The target is the molybdopterin synthase catalytic subunit from bacteria.

Target sequence: MVVEIVDEIDPGQVYAELSHPNSGGICVFVGAVREFTNNEEVTALEFEAYKSMALKEMGKIAGEATQKWELNKVVIRHAVGKKEVEEPVVVVGASSAHREACFEACRYLIDTLKERVPIWKKEIFKNKTVWVSAHP

Starting binder sequence: GIHIVSLEKLKRLAERLRRILAEERDKRMITLLNLMIGKLEELIAYFEENGITEVDVNAKEGHGGLSPEEQEDLKQAEQFALRLIEIHRQQQ

Co-folded model of the target and the binder:
């Protein structure tokens, strides 16, 4: 079980973390910065987290996923700080013997993370900045 | 710089978040408000039980009965509460 808040995400790291001799399935979701939001060009996002509480909630979410599905490995990792267009900002993943559990658990991980974890973002445009009650 | 987080400020933040929660209808905001109110109540109880009235969260060594790690947590709790208040104001 990997639960982390980091300055930078390397999505390539996650495959080795999710590999397991009994896992025939691996599912990964990566969230990255998009160029446009609401017809305005975003130049960057800046993420803030209440780190101790975010890690605690992420750990609960990972534990819930292992109670709901038969999983061999789980990863939840979120970035903080300034992230530019195309940079990864969140990765979640699950591995299991069966692909259905992988898909369902991976979906649960990202949806629940966006709902419960105290992480938010500031959208940075060329001419202004806006804090939003953002989900990862 | 010196940055003080006091018991009085924690109580004011908790009260303010409770008022926001009473009006809030967005599911994510409700979740975050409840999470933060619970955390503030834990900190308030801890301060009262240990006779702590204020902490300099920027002190380089432990201060006010808190370790440096606990000081950082207190600083982030304050920042998170203030951010929720700011987001609420922007939505008005």

Nothing here has been tested at the bench: all structures and changes in binding are a model's predictions.

## Trial 1: Gln76Met

What does Gln76Met do in the binder's third helix, where glutamine rests against the target's Tyr50 and hydrogen-bonds to the backbone of Lys51? The mutation is predicted to be harmless, with no gain either, so the starting design remains the template, the best design so far. Methionine keeps the Tyr50 contact but gives up the hydrogen bond, which suggests that bond is dispensable.

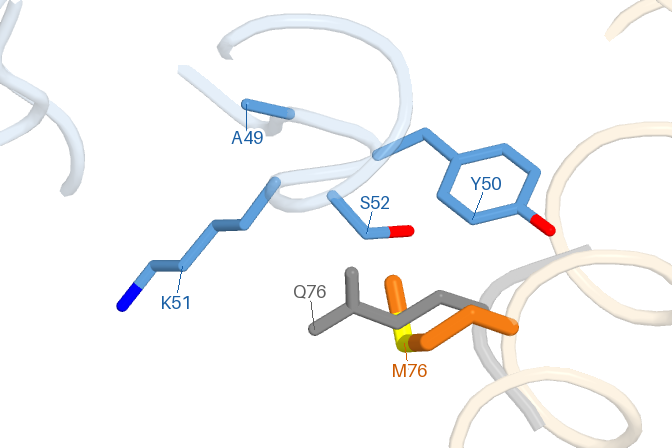
Gln76Met beside the target's Tyr50 and Lys51, with the old side chain in gray, the new one in orange and target residues in blue. Each close-up shows one of several predicted models, with close polar atoms joined by dashes; a bond that most other predictions lack is treated as absent in the text.

## Trial 2: Phe80Met

Phe80, also in helix 3, lies against the target's Tyr50, Pro118 and Trp120. How does Phe80Met fare? This design is predicted to bind more tightly and becomes the template. Methionine touches the same residues, and its flexible, nonpolar chain may fit between their rings better than a rigid phenyl group. Along the helix, the binder's Gln79 gains a hydrogen bond to the target's Glu48, while Glu86 and Ile87 now reach the target's Trp131.

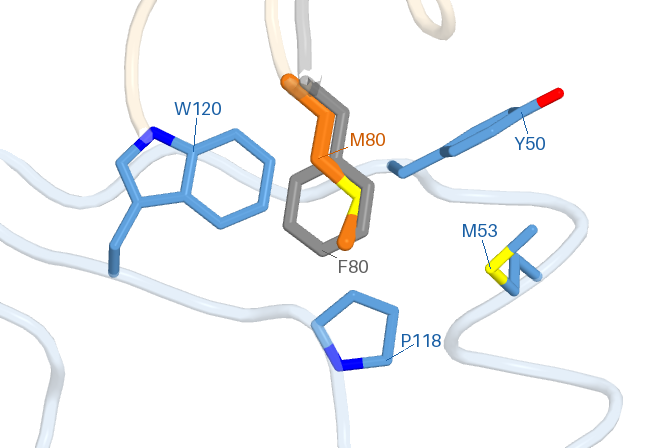
Phe80Met among the target's Tyr50, Met53, Pro118 and Trp120.

## Trial 3: Ala77Ile

What happens with Ala77Ile, which enlarges a helix 3 residue touching the target's Tyr50? The mutation is predicted to be harmful and is dropped. Isoleucine still meets Tyr50, so the contacts alone do not explain the result. Its branched side chain may crowd the ring, or suit the helix less well than alanine.

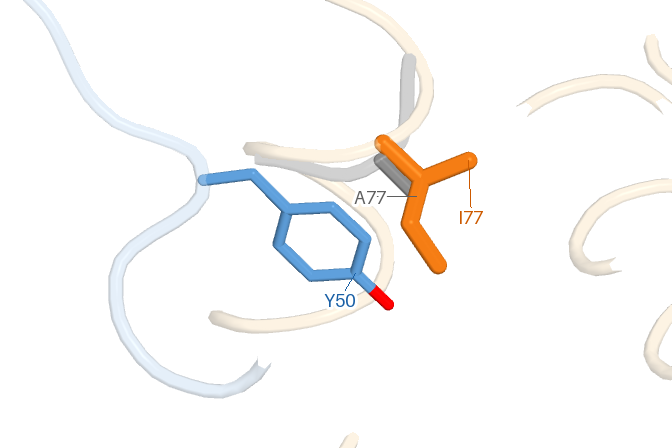
Ala77Ile next to the target's Tyr50.

## Trial 4: Gln76Tyr

In the current template, Gln76 touches the target's Tyr50 and Lys51 and bonds to the Lys51 backbone. What does Gln76Tyr make of this spot? The design is predicted to bind more weakly and is set aside. Tyrosine touches both residues without the hydrogen bond, and the binder's Glu86 loses the target's Trp131. Since methionine shed that bond at no cost, the bulky ring is the likelier problem.

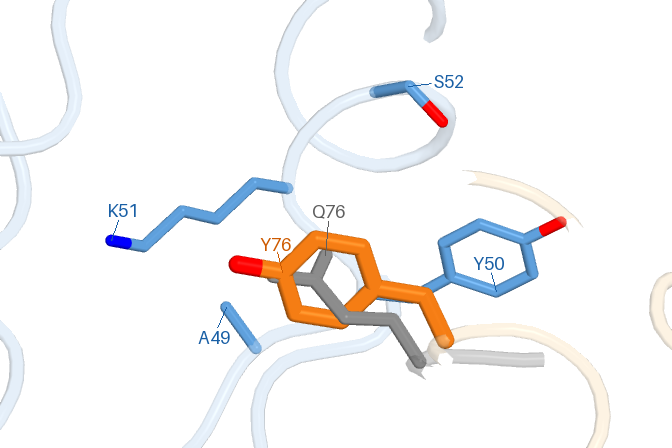
Gln76Tyr alongside the target's Ala49, Tyr50, Lys51 and Ser52.

## Trial 5: Gln90Arg

Near the end of helix 3, Gln90 leans on the target's Trp131 and hydrogen-bonds to its backbone. Does Gln90Arg matter? Predicted binding hardly moves, and the template stays. Arginine only grazes the target's Val130, Trp131 and Val132, so the glutamine's contacts here probably contribute little.

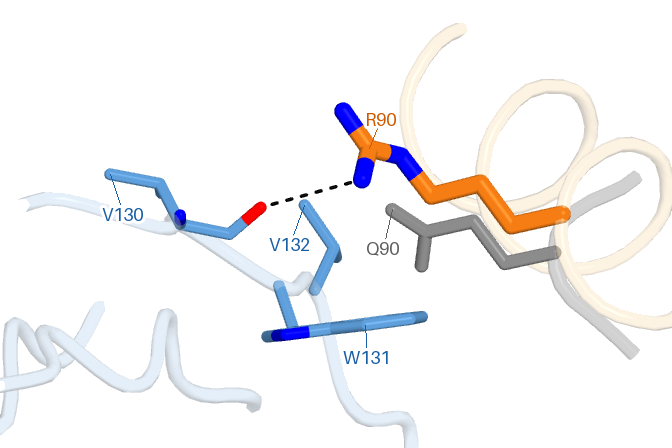
Gln90Arg near the target's Val130, Trp131 and Val132.

## Trial 6: Arg28Asp + Met80Trp

Arg28, in helix 2, hydrogen-bonds to the backbone of the target's Lys114, Glu115, Val117 and Ile119, while Met80 sits against Tyr50, Pro118 and Trp120. What comes of Arg28Asp + Met80Trp? The pair is predicted to be very harmful and is discarded.

Aspartate loses all those bonds and touches the target's His135 and Pro136 instead. Tryptophan keeps Tyr50 and Trp120 but trades Pro118 for Glu48 and Ala49. An acid cannot donate hydrogen bonds to backbone carbonyls as arginine does, which is a plausible cause, though either mutation could be responsible.

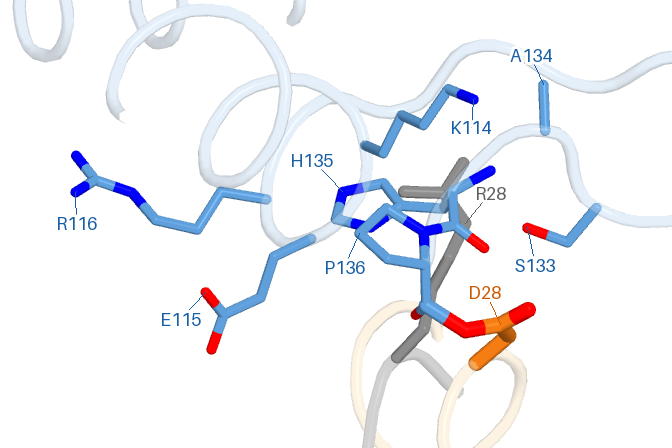
Arg28Asp with the target's Lys114 to Arg116 and Ser133 to Pro136.

## Trial 7: Leu32Phe + Arg83Lys

Leu32 in helix 2 touches the target's Pro118. Arg83 in helix 3 forms a salt bridge with Glu48 and lies against Trp120 and Trp131. How does Leu32Phe + Arg83Lys compare? It is predicted to bind far more weakly, leaving the template unchanged.

Phenylalanine spreads across the target's Glu115 to Pro118, and the binder's Arg28 loses its bond to Glu115, perhaps through crowding. Lysine keeps the salt bridge and Trp120 but misses Trp131. This trial cannot separate the two effects.

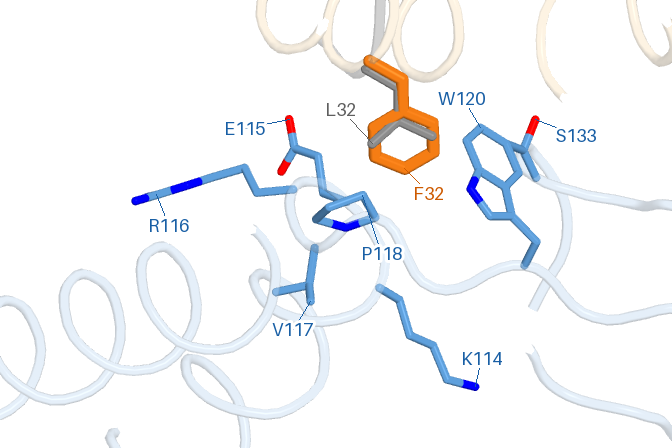
Leu32Phe beside the target's Lys114 to Pro118, Trp120 and Ser133.

## Trial 8: Lys39Thr + Arg83Tyr

What about Lys39Thr + Arg83Tyr? Lys39, in helix 2, touches the target's Tyr50 and Met53, while Arg83 engages Glu48, Trp120 and Trp131. Together the mutations are predicted to be neutral, and neither is kept.

Threonine retains the lysine's partners. Tyrosine gives up the Glu48 salt bridge, but stays against both tryptophans and hydrogen-bonds to the backbone of the target's Val132. A flat side chain covering the tryptophans may matter more than charge here, although the two mutations could be offsetting each other.

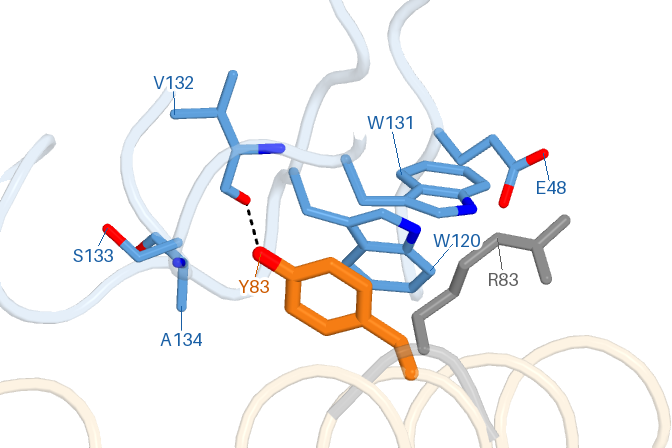
Arg83Tyr with the target's Glu48, Trp120, Trp131 and Val132.

## Trial 9: Arg28Met + Leu32Glu

Arg28 bonds to the target's backbone on either side of Pro118, and Leu32 touches the proline itself. Where does Arg28Met + Leu32Glu lead? The design is predicted to bind much more weakly and is rejected. Methionine touches only the target's His135, and glutamate merely brushes the region around Pro118. Losing the hydrogen bonds and putting a charge beside a nonpolar ring could both be costly, in unknown shares.

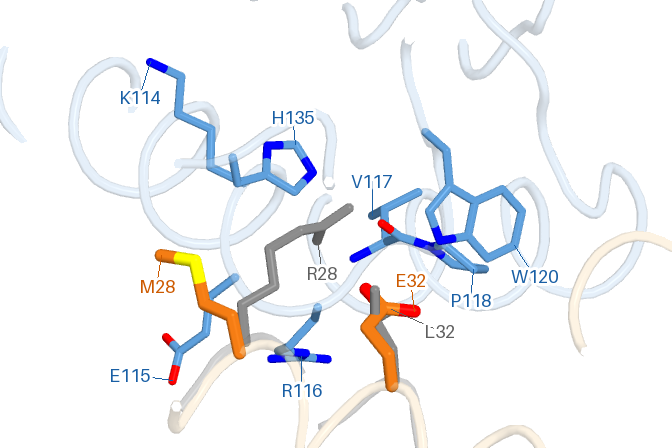
Arg28Met + Leu32Glu near the target's Lys114 to Pro118, Trp120 and His135.

## Trial 10: Met36Val

Met36 extends from helix 2 to the target's Tyr50. What is the effect of Met36Val? The mutation is predicted to be strongly harmful, so methionine stays. Valine makes no lasting contact with the target, and the binder's Lys39 and Asp73 also stop packing against Tyr50. Methionine's length appears to help hold a whole cluster around that ring.

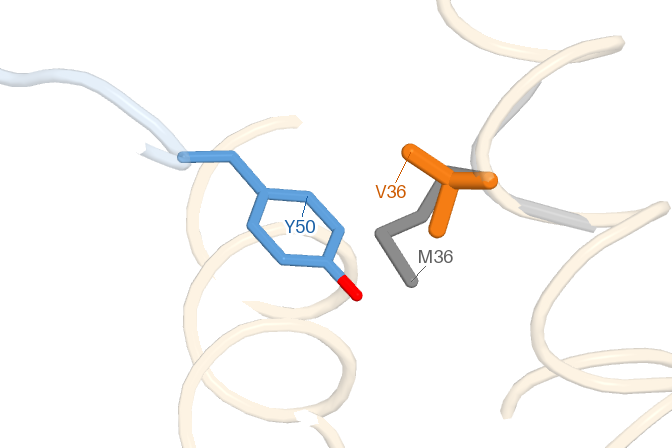
Met36Val and the target's Tyr50.

## Trial 11: Arg28Leu

What does Arg28Leu do alone, replacing the residue that bonds to the backbone of the target's Lys114, Glu115, Val117 and Ile119? The design is predicted to bind far more weakly and is not kept. Leucine touches the target's Glu115, Ser133 and His135 but cannot form side-chain hydrogen bonds, and the binder's Lys27 loses its salt bridge to Glu115. With the aspartate and methionine trials, this points to arginine as an anchor, its guanidinium group serving several backbone carbonyls at once.

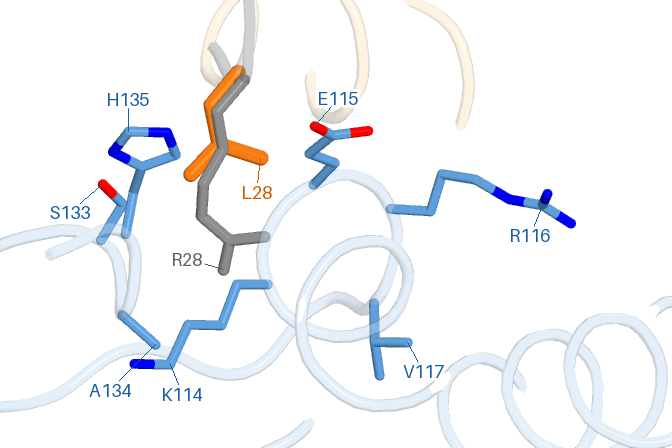
Arg28Leu among the target's Lys114 to Val117 and Ser133 to His135.

## Trial 12: Gln90Ile

Does Gln90Ile change anything where glutamine touches the target's Trp131 and bonds to its backbone? It is predicted to be harmless but no improvement, and the template holds. Isoleucine keeps the packing without the hydrogen bond. As with arginine, the position looks tolerant, probably because it lies at the edge of the interface.

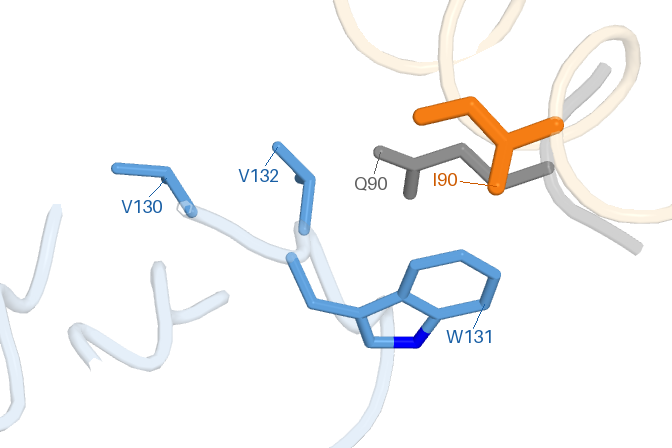
Gln90Ile beside the target's Val130, Trp131 and Val132.

## Trial 13: Leu7Ala + Leu35Met

Leu7, in helix 1, has no regular contact with the target, whereas Leu35, in helix 2, touches its Met53 and Pro118. How does Leu7Ala + Leu35Met turn out? The pair is predicted to be helpful, and both mutations enter the template.

Alanine stays clear of the target and methionine keeps leucine's partners, so the contacts offer no explanation. Methionine may settle more comfortably on this nonpolar patch, but an effect of Ala7 on the binder's fold is also possible.

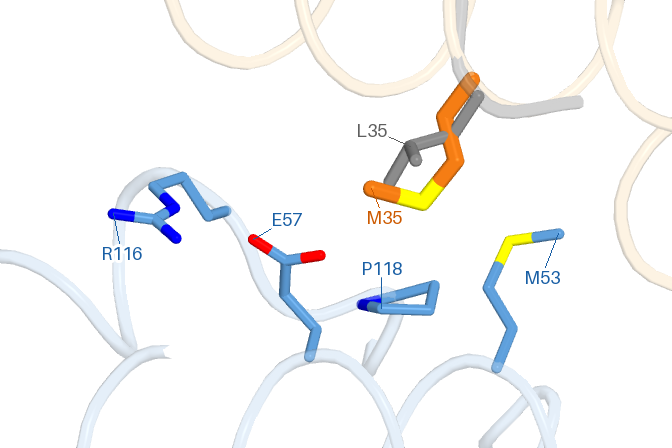
Leu35Met with the target's Met53, Glu57, Arg116 and Pro118.

## Trial 14: Gln79Arg

Gln79, in helix 3, hydrogen-bonds to the target's Glu48. What follows from Gln79Arg? The design is predicted to bind more tightly and takes over as the template. Arginine lies along Glu48, forms a salt bridge with it and adds a hydrogen bond to the backbone of the target's Ala49. Its charge and extra reach probably both suit this acidic spot on the target's strand.

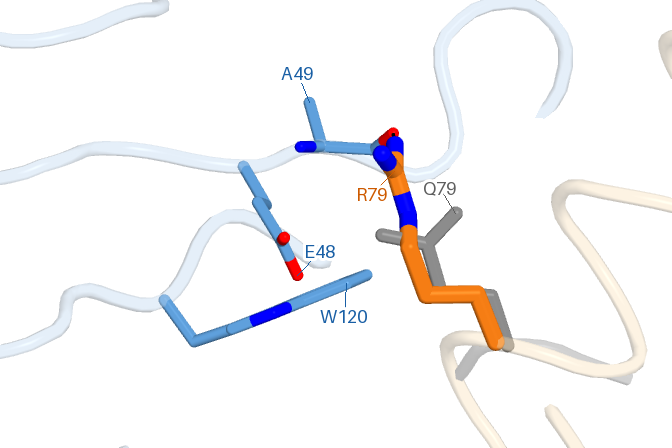
Gln79Arg near the target's Glu48, Ala49 and Trp120.

## Trial 15: Leu32Asn

What happens when Leu32Asn puts a polar residue of similar size in place of the leucine touching the target's Pro118? The mutation is predicted to be very harmful and is dropped. Asparagine only skims that region, and the binder's Arg28 loses its bonds to the backbone of the target's Glu115 and Ser133. Leucine probably both covers the proline and helps position the arginine.

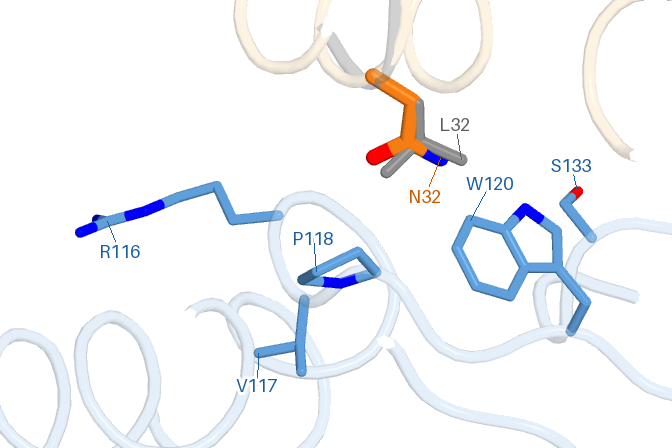
Leu32Asn beside the target's Arg116, Val117, Pro118, Trp120 and Ser133.

## Trial 16: Asp73Tyr

Asp73, early in helix 3, hydrogen-bonds to the target's Tyr50 and Ser52 and also packs against Tyr50. How does Asp73Tyr perform? This design is predicted to bind much more weakly, so aspartate remains. Tyrosine touches both residues but bonds to neither. The binder's Arg79 also loses its bond to the target's Ala49, and Met80 slips off Pro118. The short carboxylate seems to set the helix in place in a way the large ring cannot.

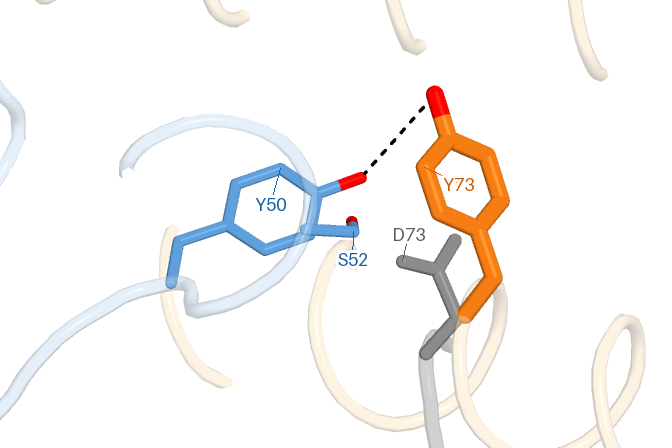
Asp73Tyr next to the target's Tyr50 and Ser52.

## Trial 17: Glu86Ser

Glu86, late in helix 3, rests against the target's Trp131. What does Glu86Ser bring? The mutation is predicted to be harmful and is left out. Serine makes no consistent contact with the target. It is probably too short to reach the tryptophan, and it also favors helices less than glutamate does.

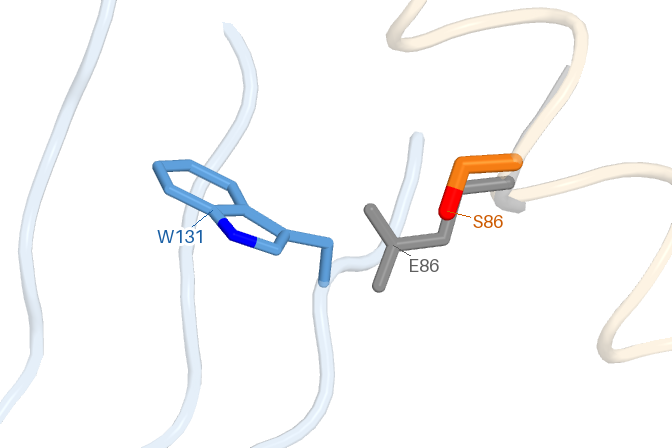
Glu86Ser and the target's Trp131.

## Trial 18: Arg83Lys

What does Arg83Lys do by itself, where arginine pairs with the target's Glu48 and lies against Trp120 and Trp131? The design is predicted to bind far more weakly, and the template keeps its arginine.

Lysine preserves the salt bridge and the Trp120 contact but loses Trp131, as does the binder's Glu86. The binder's Arg79 also loses its bond to the target's Ala49. Charge alone is apparently not enough: arginine and tyrosine both offer a flat group and touch both tryptophans, which lysine does not. This mutation may therefore account for much of the predicted loss in trial 7.

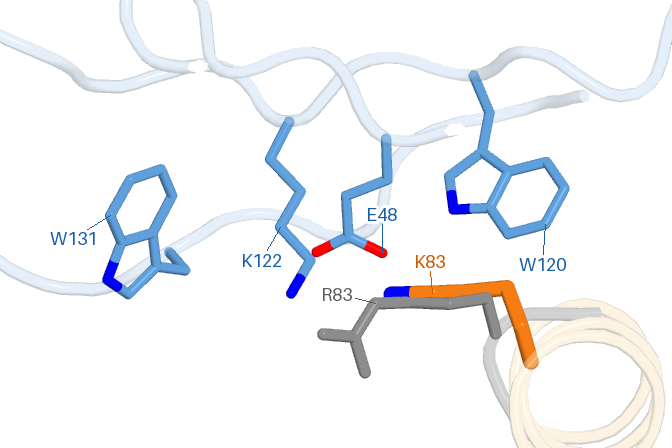
Arg83Lys among the target's Glu48, Trp120, Lys122 and Trp131.

## The final design

The best design comes from trial 14 and carries Leu7Ala + Leu35Met + Gln79Arg + Phe80Met. It is predicted to bind far more tightly than the starting design, with a confidently modelled interface.

Final binder sequence: GIHIVSAEKLKRLAERLRRILAEERDKRMITLLNMMIGKLEELIAYFEENGITEVDVNAKEGHGGLSPEEQEDLKQAERMALRLIEIHRQQQ

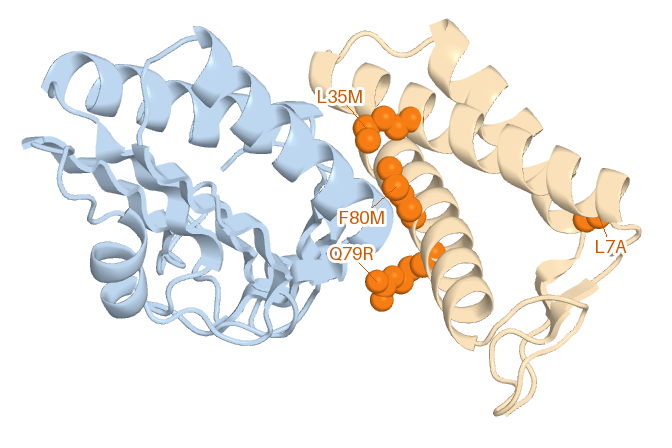
The final complex, with the target in pale blue, the binder in pale orange and side chains that differ from the start as orange spheres.

## What this target wants from a binder

The predictions favor a nonpolar center laid over the target's Tyr50, Met53, Pro118 and Trp120. On the binder, that means leucine at 32, a long methionine at 36, a small alanine at 77 and a flexible methionine at 80. Methionine also suits 35, though its predicted gain comes only together with Leu7Ala.

Around that center, they favor well-placed polar groups. The binder's Arg28 holds the target's backbone between Lys114 and Ile119, Asp73 bonds to Tyr50 and Ser52, and Arg79 engages Glu48 and Ala49. Binder position 83 appears to need a flat side chain spanning the target's Trp120 and Trp131, and 86 one long enough to reach Trp131. Position 90 is forgiving, and 76 accepts glutamine or methionine.

The predictions argue against replacing the binder's Arg28, making 32 polar, shortening 36 or 86, adding bulk at 73, 76 or 77, and treating lysine as a stand-in for arginine at 83.